# Side-chain changes in a minibinder for a GNAT family N-acetyltransferase from Actinomycetes

Target sequence: MRELRPQLASEQEFVQQVDRRQRPAGYRLIASMGEESAPALAVAGFRVGENLAWGHHLYIDDLSTVASARQQGHARALLNWLHDEADRLGCRQVHLDSGVGTNRTSAHRLYLNSGYHISSHHFSRGL

Starting binder: DRREFEVEASVEALERLFRRVIERIEDPDDRERVAEAFARLAERARKDVERRGPSGRFRLTILKPKR

Predicted starting complex, target first:
């Protein structure tokens, strides 16, 4: 059987299979990788949350794809997995925020093509 | 179709992976964009681990191609 250790799990770190049914309390990461210990080709962070506006939901942070993975099953694979995971966890909604600007056009196109719509504006203020 | 696995990882291991990915990106604009995203992800993982204590780890799900 082929070793399925990701590059993140170096020889000096323990790799542990975790039951996916455990309720996660914290921040989670997902990566899509190639064959043979290739570097991660796409990655996203996510968290399950609860609030009055969105109810039980999955929130996606910073979905990113390495340039060589464009054209680009990897980012879509992450989104598909995340949508299935949200369903498995009983989430009613999936949310993300994406910055604006011309360097985000490809990401915005992916989200719209994946069934997302713009539901609010993000406002921020420094302290 | 893809296979999936979950592992527990330290933030240091995550940062090592991110550096290796970033150094393979040839286009400078892509490299900067990805590095910024990775830095934000690592910082969020770090804050989550700090909330749970110094020995905390985070969960990473890996999708790999079927053989």
């Amino acid at each position: 059987m082929r070793e399925l250790r990701p590059q993140l799990a170096s020889e000096q770190e323990f790799v542990q299979q975790v039951d996916r049914r455990q309720r996660p309390a914290g921040y989670r990461l997902i990566a899509s990788m190639g064959e043979e210990s290739a570097p991660a080709l796409a990655v996203a962070g996510f968290r399950v949350g609860e609030n009055l506006a969105w109810g039980h939901h999955l929130y996606i942070d910073d979905l990113s794809t390495v340039a060589s993975a464009r054209q680009q099953g990897h980012a879509r694979a992450l989104l598909n997995w995340l949508h299935d995971e949200a369903d498995r966890l009983g989430c009613r909604q999936v949310h993300l925020d994406s910055g604006v600007g011309t360097n985000r056009t490809s990401a915005h196109r992916l989200y719209l093509n994946s069934g997302y719509h713009i539901s609010s504006h993000h406002f921020s203020r420094g302290l | 179709d893809r296979r999936e696995f979950e592992v527990e990882a330290s933030v240091e291991a995550l940062e090592r992976l991110f550096r290796r990915v970033i150094e393979r990106i040839e286009d400078p604009d892509d490299r900067e964009r990805v590095a910024e995203a990775f830095a934000r992800l690592a910082e969020r993982a770090r804050k989550d681990v700090e909330r749970r204590g110094p020995s905390g780890r985070f969960r990473l799900t890996i999708l790999k191609p079927k053989r």

All structures and effects on binding described here are computed by a model, and none is measured in the laboratory.

## The binder's helices

Trial 1 makes the change L17Q in the first helix, which is predicted to be tolerated. Leu17 only grazes target Ala40, so little is lost when the polar Gln17 finds no lasting partner. Binder Lys64 gains contact with target Met33. The starting design remains the baseline.

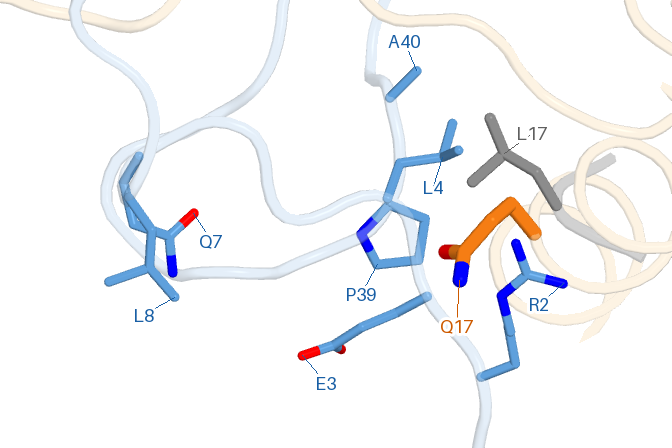
L17Q near target Pro39 and Ala40, with the old side chain gray, the new one orange and target residues blue. Here and below, any dashes link polar atoms that lie close in one sampled model; only those that persist from model to model count as bonds in the text.

In trial 2, L17M gives a better predicted binder and becomes the baseline. Met17 also just brushes target Ala40, but binder Phe18 now rests on target Val43, and binder Lys64 on target Met33. The flexible, nonpolar methionine may act indirectly, by letting the helix settle.

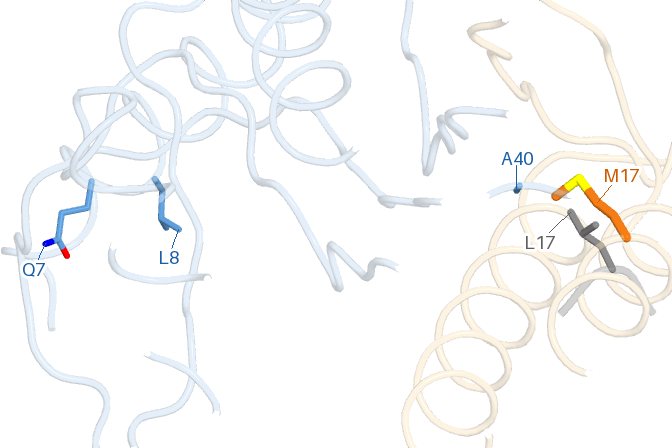
L17M near target Gln7, Leu8 and Ala40.

Trial 3, A45P in the second helix, is predicted to be severely damaging. Ala45 lies lightly against target Tyr27 and Leu29, whereas the proline variant cannot be placed reliably on the target. Proline lacks a backbone amide hydrogen and probably disrupts the helix.

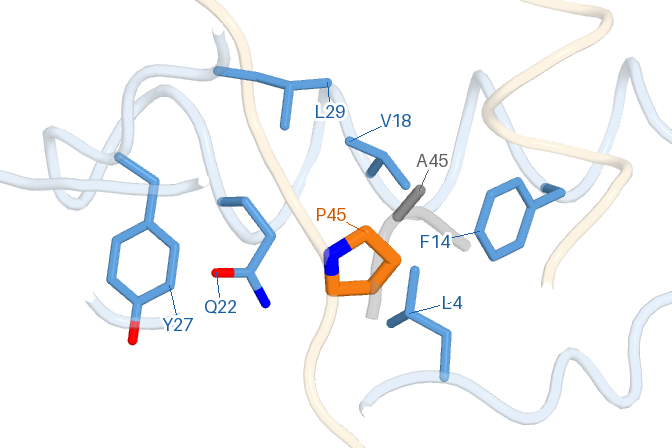
A45P near target Tyr27 and Leu29.

Trial 4 tests V34A in the same helix, and is predicted to destabilize the complex. Val34 skims target Thr65 and Val66, but Ala34 keeps no stable contact. The binder shifts, losing the Phe18 and Lys64 contacts and the hydrogen bond from its Arg33 to the backbone of target Thr65. Valine's bulk may help position the helix.

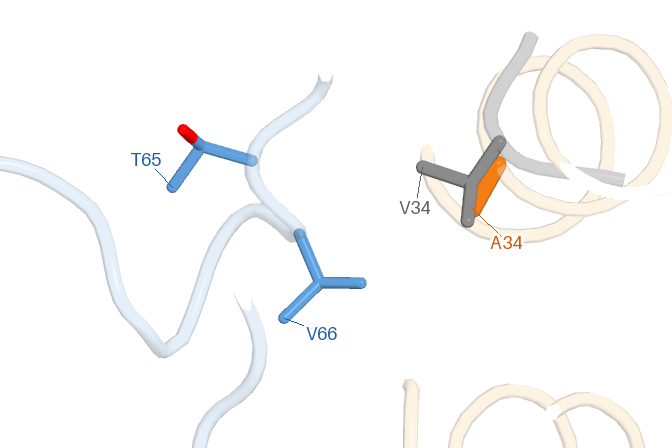
V34A near target Thr65 and Val66.

With V21L in the first helix, trial 5 yields a poorer predicted binder. Val21 sits against target Pro39 and Ala40, while the longer leucine meets target Met33 instead. Binder Phe18 moves from target Val43 to Leu29, and binder Asp30 replaces Ile25 against target Val66. The extra length seems to upset the neighboring fit.

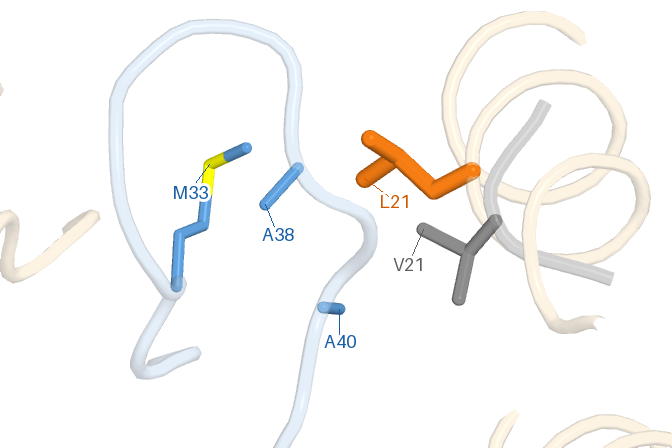
V21L near target Met33 and Ala40, with the old binder overlaid on the new pose.

Trial 6, L41I in the second helix, is predicted to be tolerated and leaves the baseline unchanged. Isoleucine retains leucine's contacts with target Leu29, Val43 and Asp62 and adds Tyr27. Target Arg28, however, loses its salt bridge to binder Glu6 and its packing with binder Arg59, which may offset the gain.

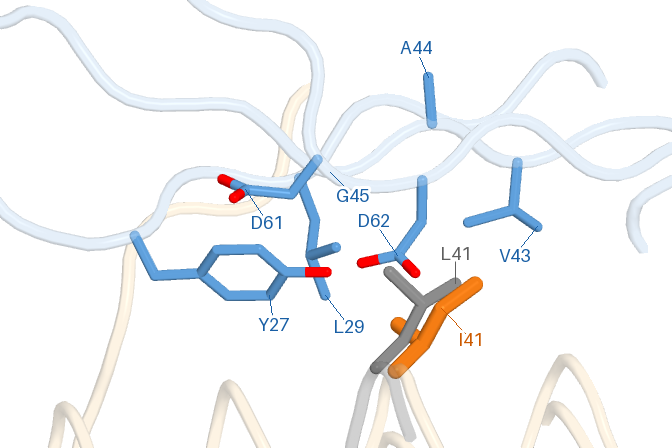
L41I among target Tyr27, Leu29, Val43 and Asp62.

## The strand pairing and neighboring helix positions

In trial 7, R59I in the binder's second strand is predicted to be damaging. Arg59 lies along target Arg28, close to the positive charges of both that residue and target Arg88. Isoleucine removes this apparent repulsion and keeps the backbone hydrogen bond to target Leu29, but packs against target Val18 instead of Arg28. Relieving a like-charge pairing is evidently not enough here.

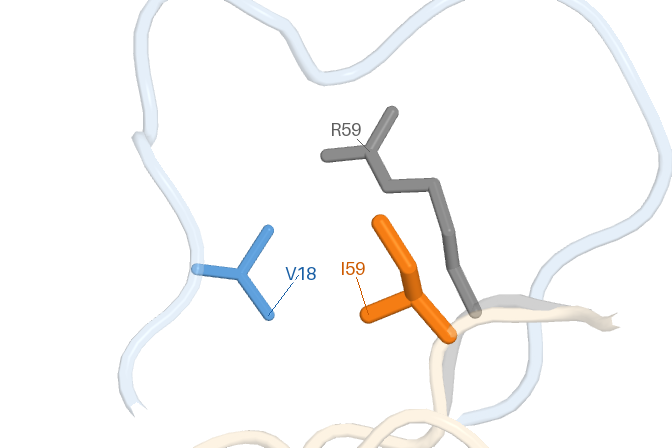
R59I near target Val18, with the old binder overlaid.

Trial 8 introduces L63V further along the strand and produces a far poorer predicted binder. Like leucine, valine contacts target Ile30 and Trp81 and forms backbone hydrogen bonds with target Ala31 and Met33. Yet binder Arg2 loses target Ser32 and Ala77, and binder Lys64 loses target Met33, despite new contacts at the binder's tail. The shorter, branched side chain may seat the strands less well.

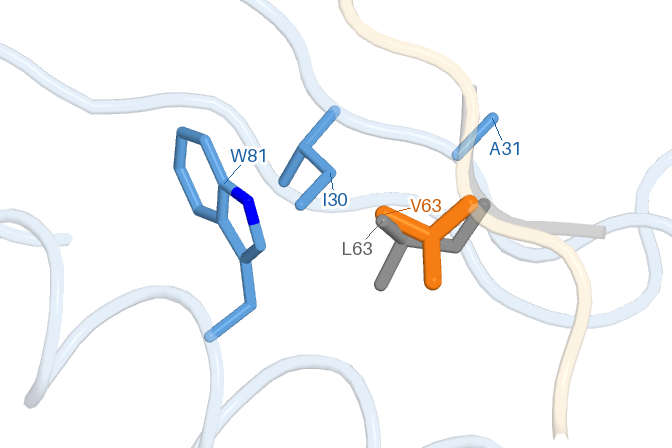
L63V near target Ile30, Ala31 and Trp81, with the old binder overlaid.

L60M, in trial 9, is predicted to be neutral and is not carried forward. Both side chains lie against target Leu29, suggesting that either nonpolar shape serves.

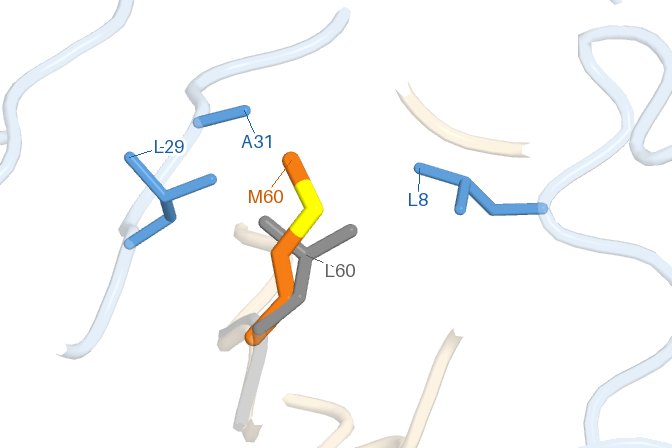
L60M near target Leu8, Leu29 and Ala31, with the old binder overlaid.

Trial 10, L41M, is predicted to stabilize the complex and sets a new baseline. Methionine touches the same target residues as leucine, namely Leu29, Val43 and Asp62, and the salt bridge between binder Glu6 and target Arg28 disappears. These contacts do not explain the gain, although an unbranched chain may fit more easily than leucine or isoleucine.

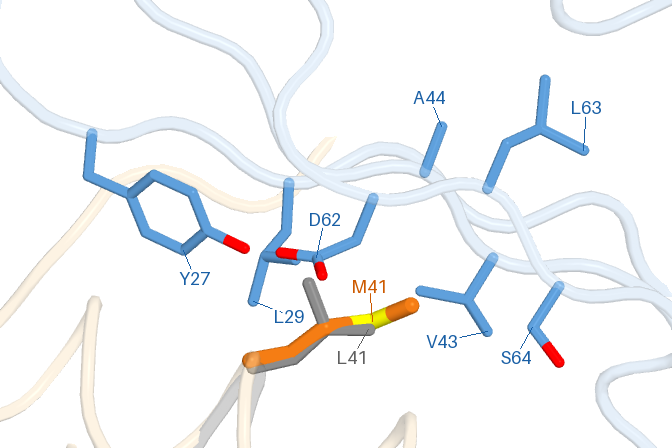
L41M among target Leu29, Val43 and Asp62.

In trial 11, L63F is predicted to be strongly damaging. The ring keeps leucine's contacts with target Ile30, Ala77 and Trp81 and extends to Ala31, Ser32 and Leu78. However, the binder shifts, its Arg2 leaving target Ala77 and its Lys64 leaving target Met33. Alongside the valine result, this suggests a pocket suited to leucine's size and shape.

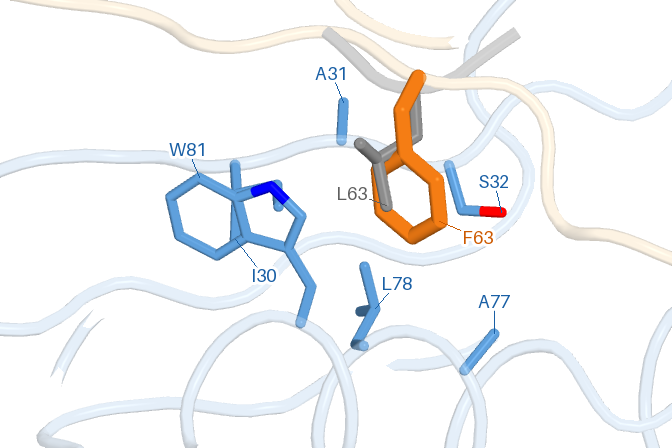
L63F among target Ile30, Ala77, Leu78 and Trp81, with the old binder overlaid.

Trial 12 combines R59H, P65S and R67W, giving a poorer predicted binder. His59 keeps the contact with target Arg28, adds target Pro24 and avoids the like-charge pairings. Ser65 gives up proline's packing on target Gly34 and only brushes Met33 and Glu35, while position 67 has no lasting partner before or after. The binder shifts, and its Arg2 and Leu63 both leave target Ala77. No single change can be assigned the loss.

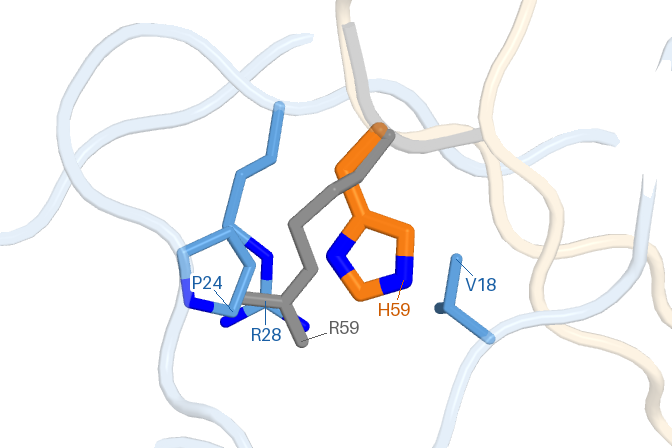
R59H near target Val18, Pro24 and Arg28, with the old binder overlaid.

F18Y in the first helix, trial 13, is predicted to destabilize the complex greatly. Phe18 rests on target Val43, whereas Tyr18 only grazes Val43 and Leu29, and binder Leu63 loses target Ala77. The added hydroxyl probably lacks room or a polar partner in this nonpolar setting.

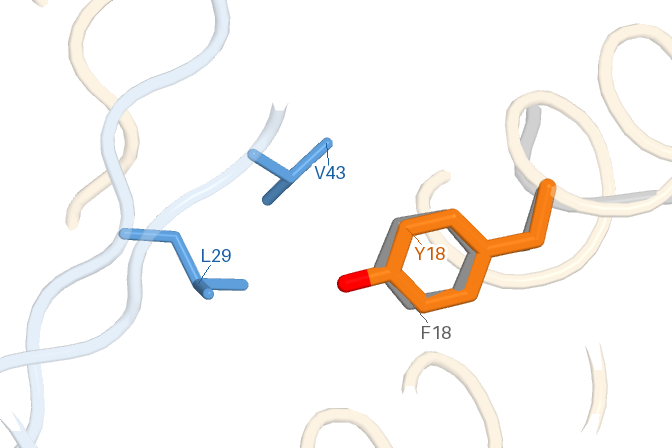
F18Y near target Leu29 and Val43, with the old binder overlaid.

Trial 14 makes A37N, D48S and F58M together, a set that is predicted to be advantageous and enters the baseline. Ala37 scarcely reaches target Ser64, but asparagine's amide packs against it and forms a hydrogen bond. Ser48 retains aspartate's hydrogen bond to the backbone of target Tyr27 while giving up its packing on Gly26 and Tyr27. Met58 lies against target Tyr27, whereas Phe58 contacts target Leu29. The new hydrogen bond plausibly helps, but none of these changes is tested alone.

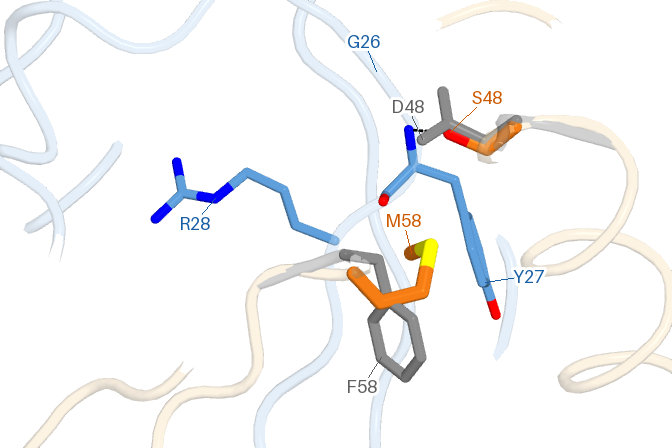
D48S and F58M near target Gly26, Tyr27 and Arg28, with the old binder overlaid.

Trial 15 repeats L63F on this baseline and again gives a poorer predicted binder, though by a smaller margin. The ring once more adds target Ala31, Ser32 and Leu78 to leucine's contacts. Binder Arg2 loses target Ala77, and binder Pro65 moves from target Gly34 to His74 and Ala77, consistent with crowding.

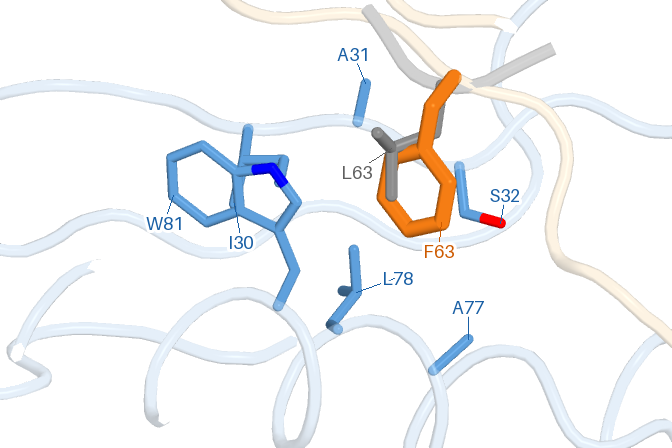
L63F among target Ile30, Ser32, Leu78 and Trp81, with the old binder overlaid.

## The connecting loop and interface edges

In trial 16, I25Y in the loop between the binder's helices is predicted to be highly damaging. Ile25 sits on target Val66. Tyrosine keeps that contact, reaches target Ala67 and hydrogen bonds to the backbone of target Thr65 and Val66. However, binder Asp30 loses its hydrogen bond and packing with Ala67, and binder Phe18 leaves target Val43. The ring appears to displace interactions more valuable than those it adds.

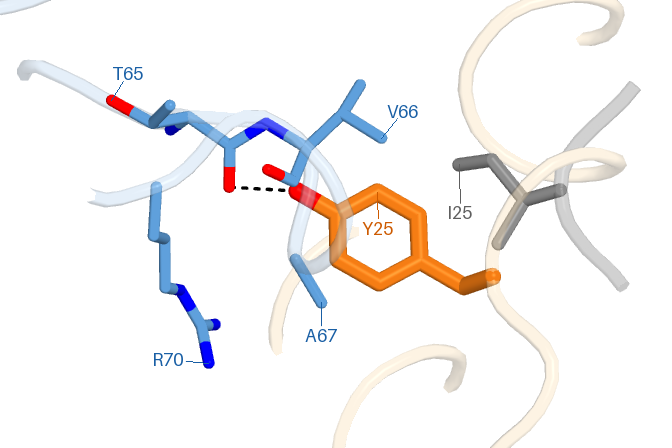
I25Y near target Thr65, Val66 and Ala67.

Trial 17 joins A9G, A45P and S48E, and the result is a much poorer predicted binder. Ala9 has no stable contact, and Gly9 just skims target Phe14 and Val15. Pro45, like alanine, touches target Tyr27. Glu48 trades serine's hydrogen bond to the Tyr27 backbone for a salt bridge with target Arg47. Binder Leu14, Arg24 and Ile25 lose target Leu29, Pro39 and Val66, respectively. Proline is a likely contributor, given trial 3, but the other changes may add to the loss.

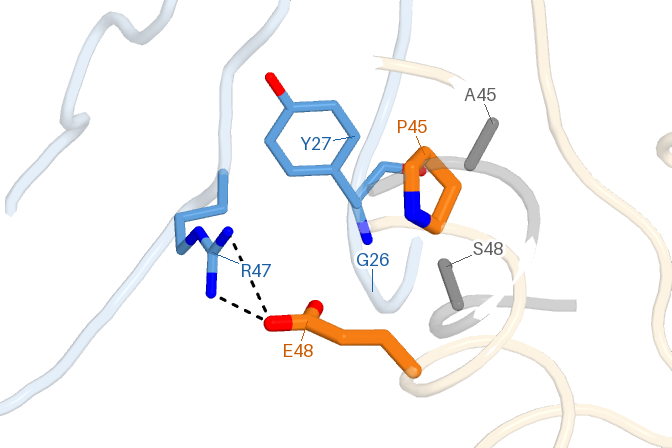
S48E and A45P near target Gly26, Tyr27 and Arg47.

K64E, in trial 18, is predicted to be tolerated, and the baseline stays as it is. Glutamate preserves lysine's packing on target Met33 and adds a salt bridge to target Arg5. That pairing brings no clear benefit, perhaps because water competes for the charges.

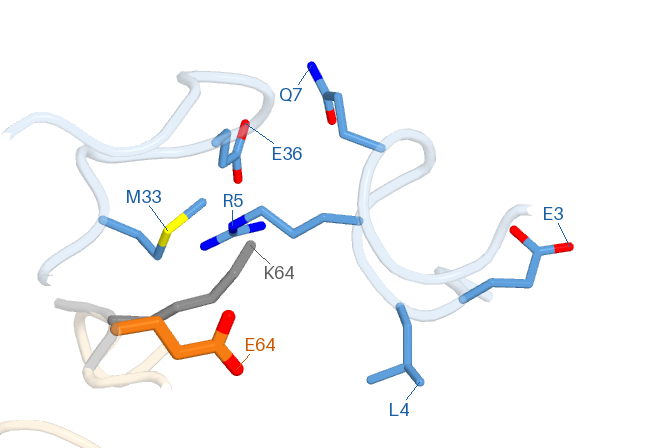
K64E near target Arg5 and Met33.

## The interface as a whole

The best design comes from trial 14 and carries L17M, L41M, A37N, D48S and F58M. It is a far better predicted binder than the starting design, and its interface is modelled with confidence.

Final binder: DRREFEVEASVEALERMFRRVIERIEDPDDRERVAENFARMAERARKSVERRGPSGRMRLTILKPKR

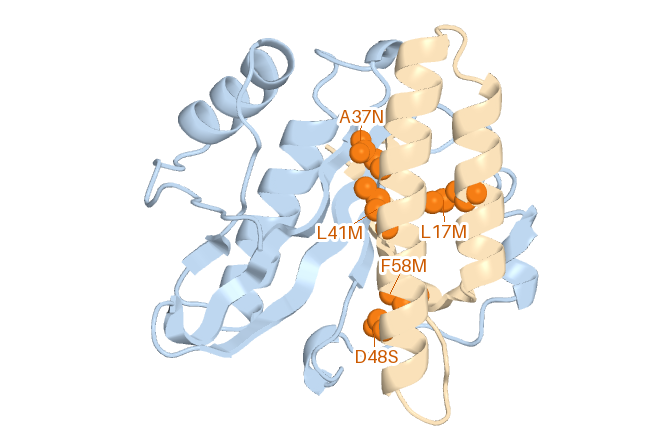
The final complex, with the target pale blue, the binder pale orange and side chains that differ from the start shown as orange spheres.

The predictions favor a binder strand whose residues 59, 61 and 63 pair through the backbone with target Leu29, Ala31 and Met33. Binder position 63 prefers leucine against target Ile30, Ala77 and Trp81, and arginine fares best at 59 despite the nearby positive charges. Positions 60 and 64 accept the substitutes tried.

On the helical face, the predictions favor closely fitted nonpolar side chains: binder Phe18 on target Val43, binder Met41 on target Leu29 and Val43, and binder Val21 on target Pro39 and Ala40. Binder Ile25 and Val34 are preferred near target Val66, as is methionine at position 17. Around these, binder Arg40 and Arg44 pair with the acidic patch at target Asp61 and Asp62. Binder Asn37, Ser48 and Met58, favored as a set, engage target Ser64 and Tyr27.

The predictions argue against proline at binder position 45, a hydroxyl on the ring at 18, larger side chains at 21, 25 or 63, and smaller ones at 34 or 63. An added contact or salt bridge is not in itself expected to help, particularly when it dislodges its neighbors.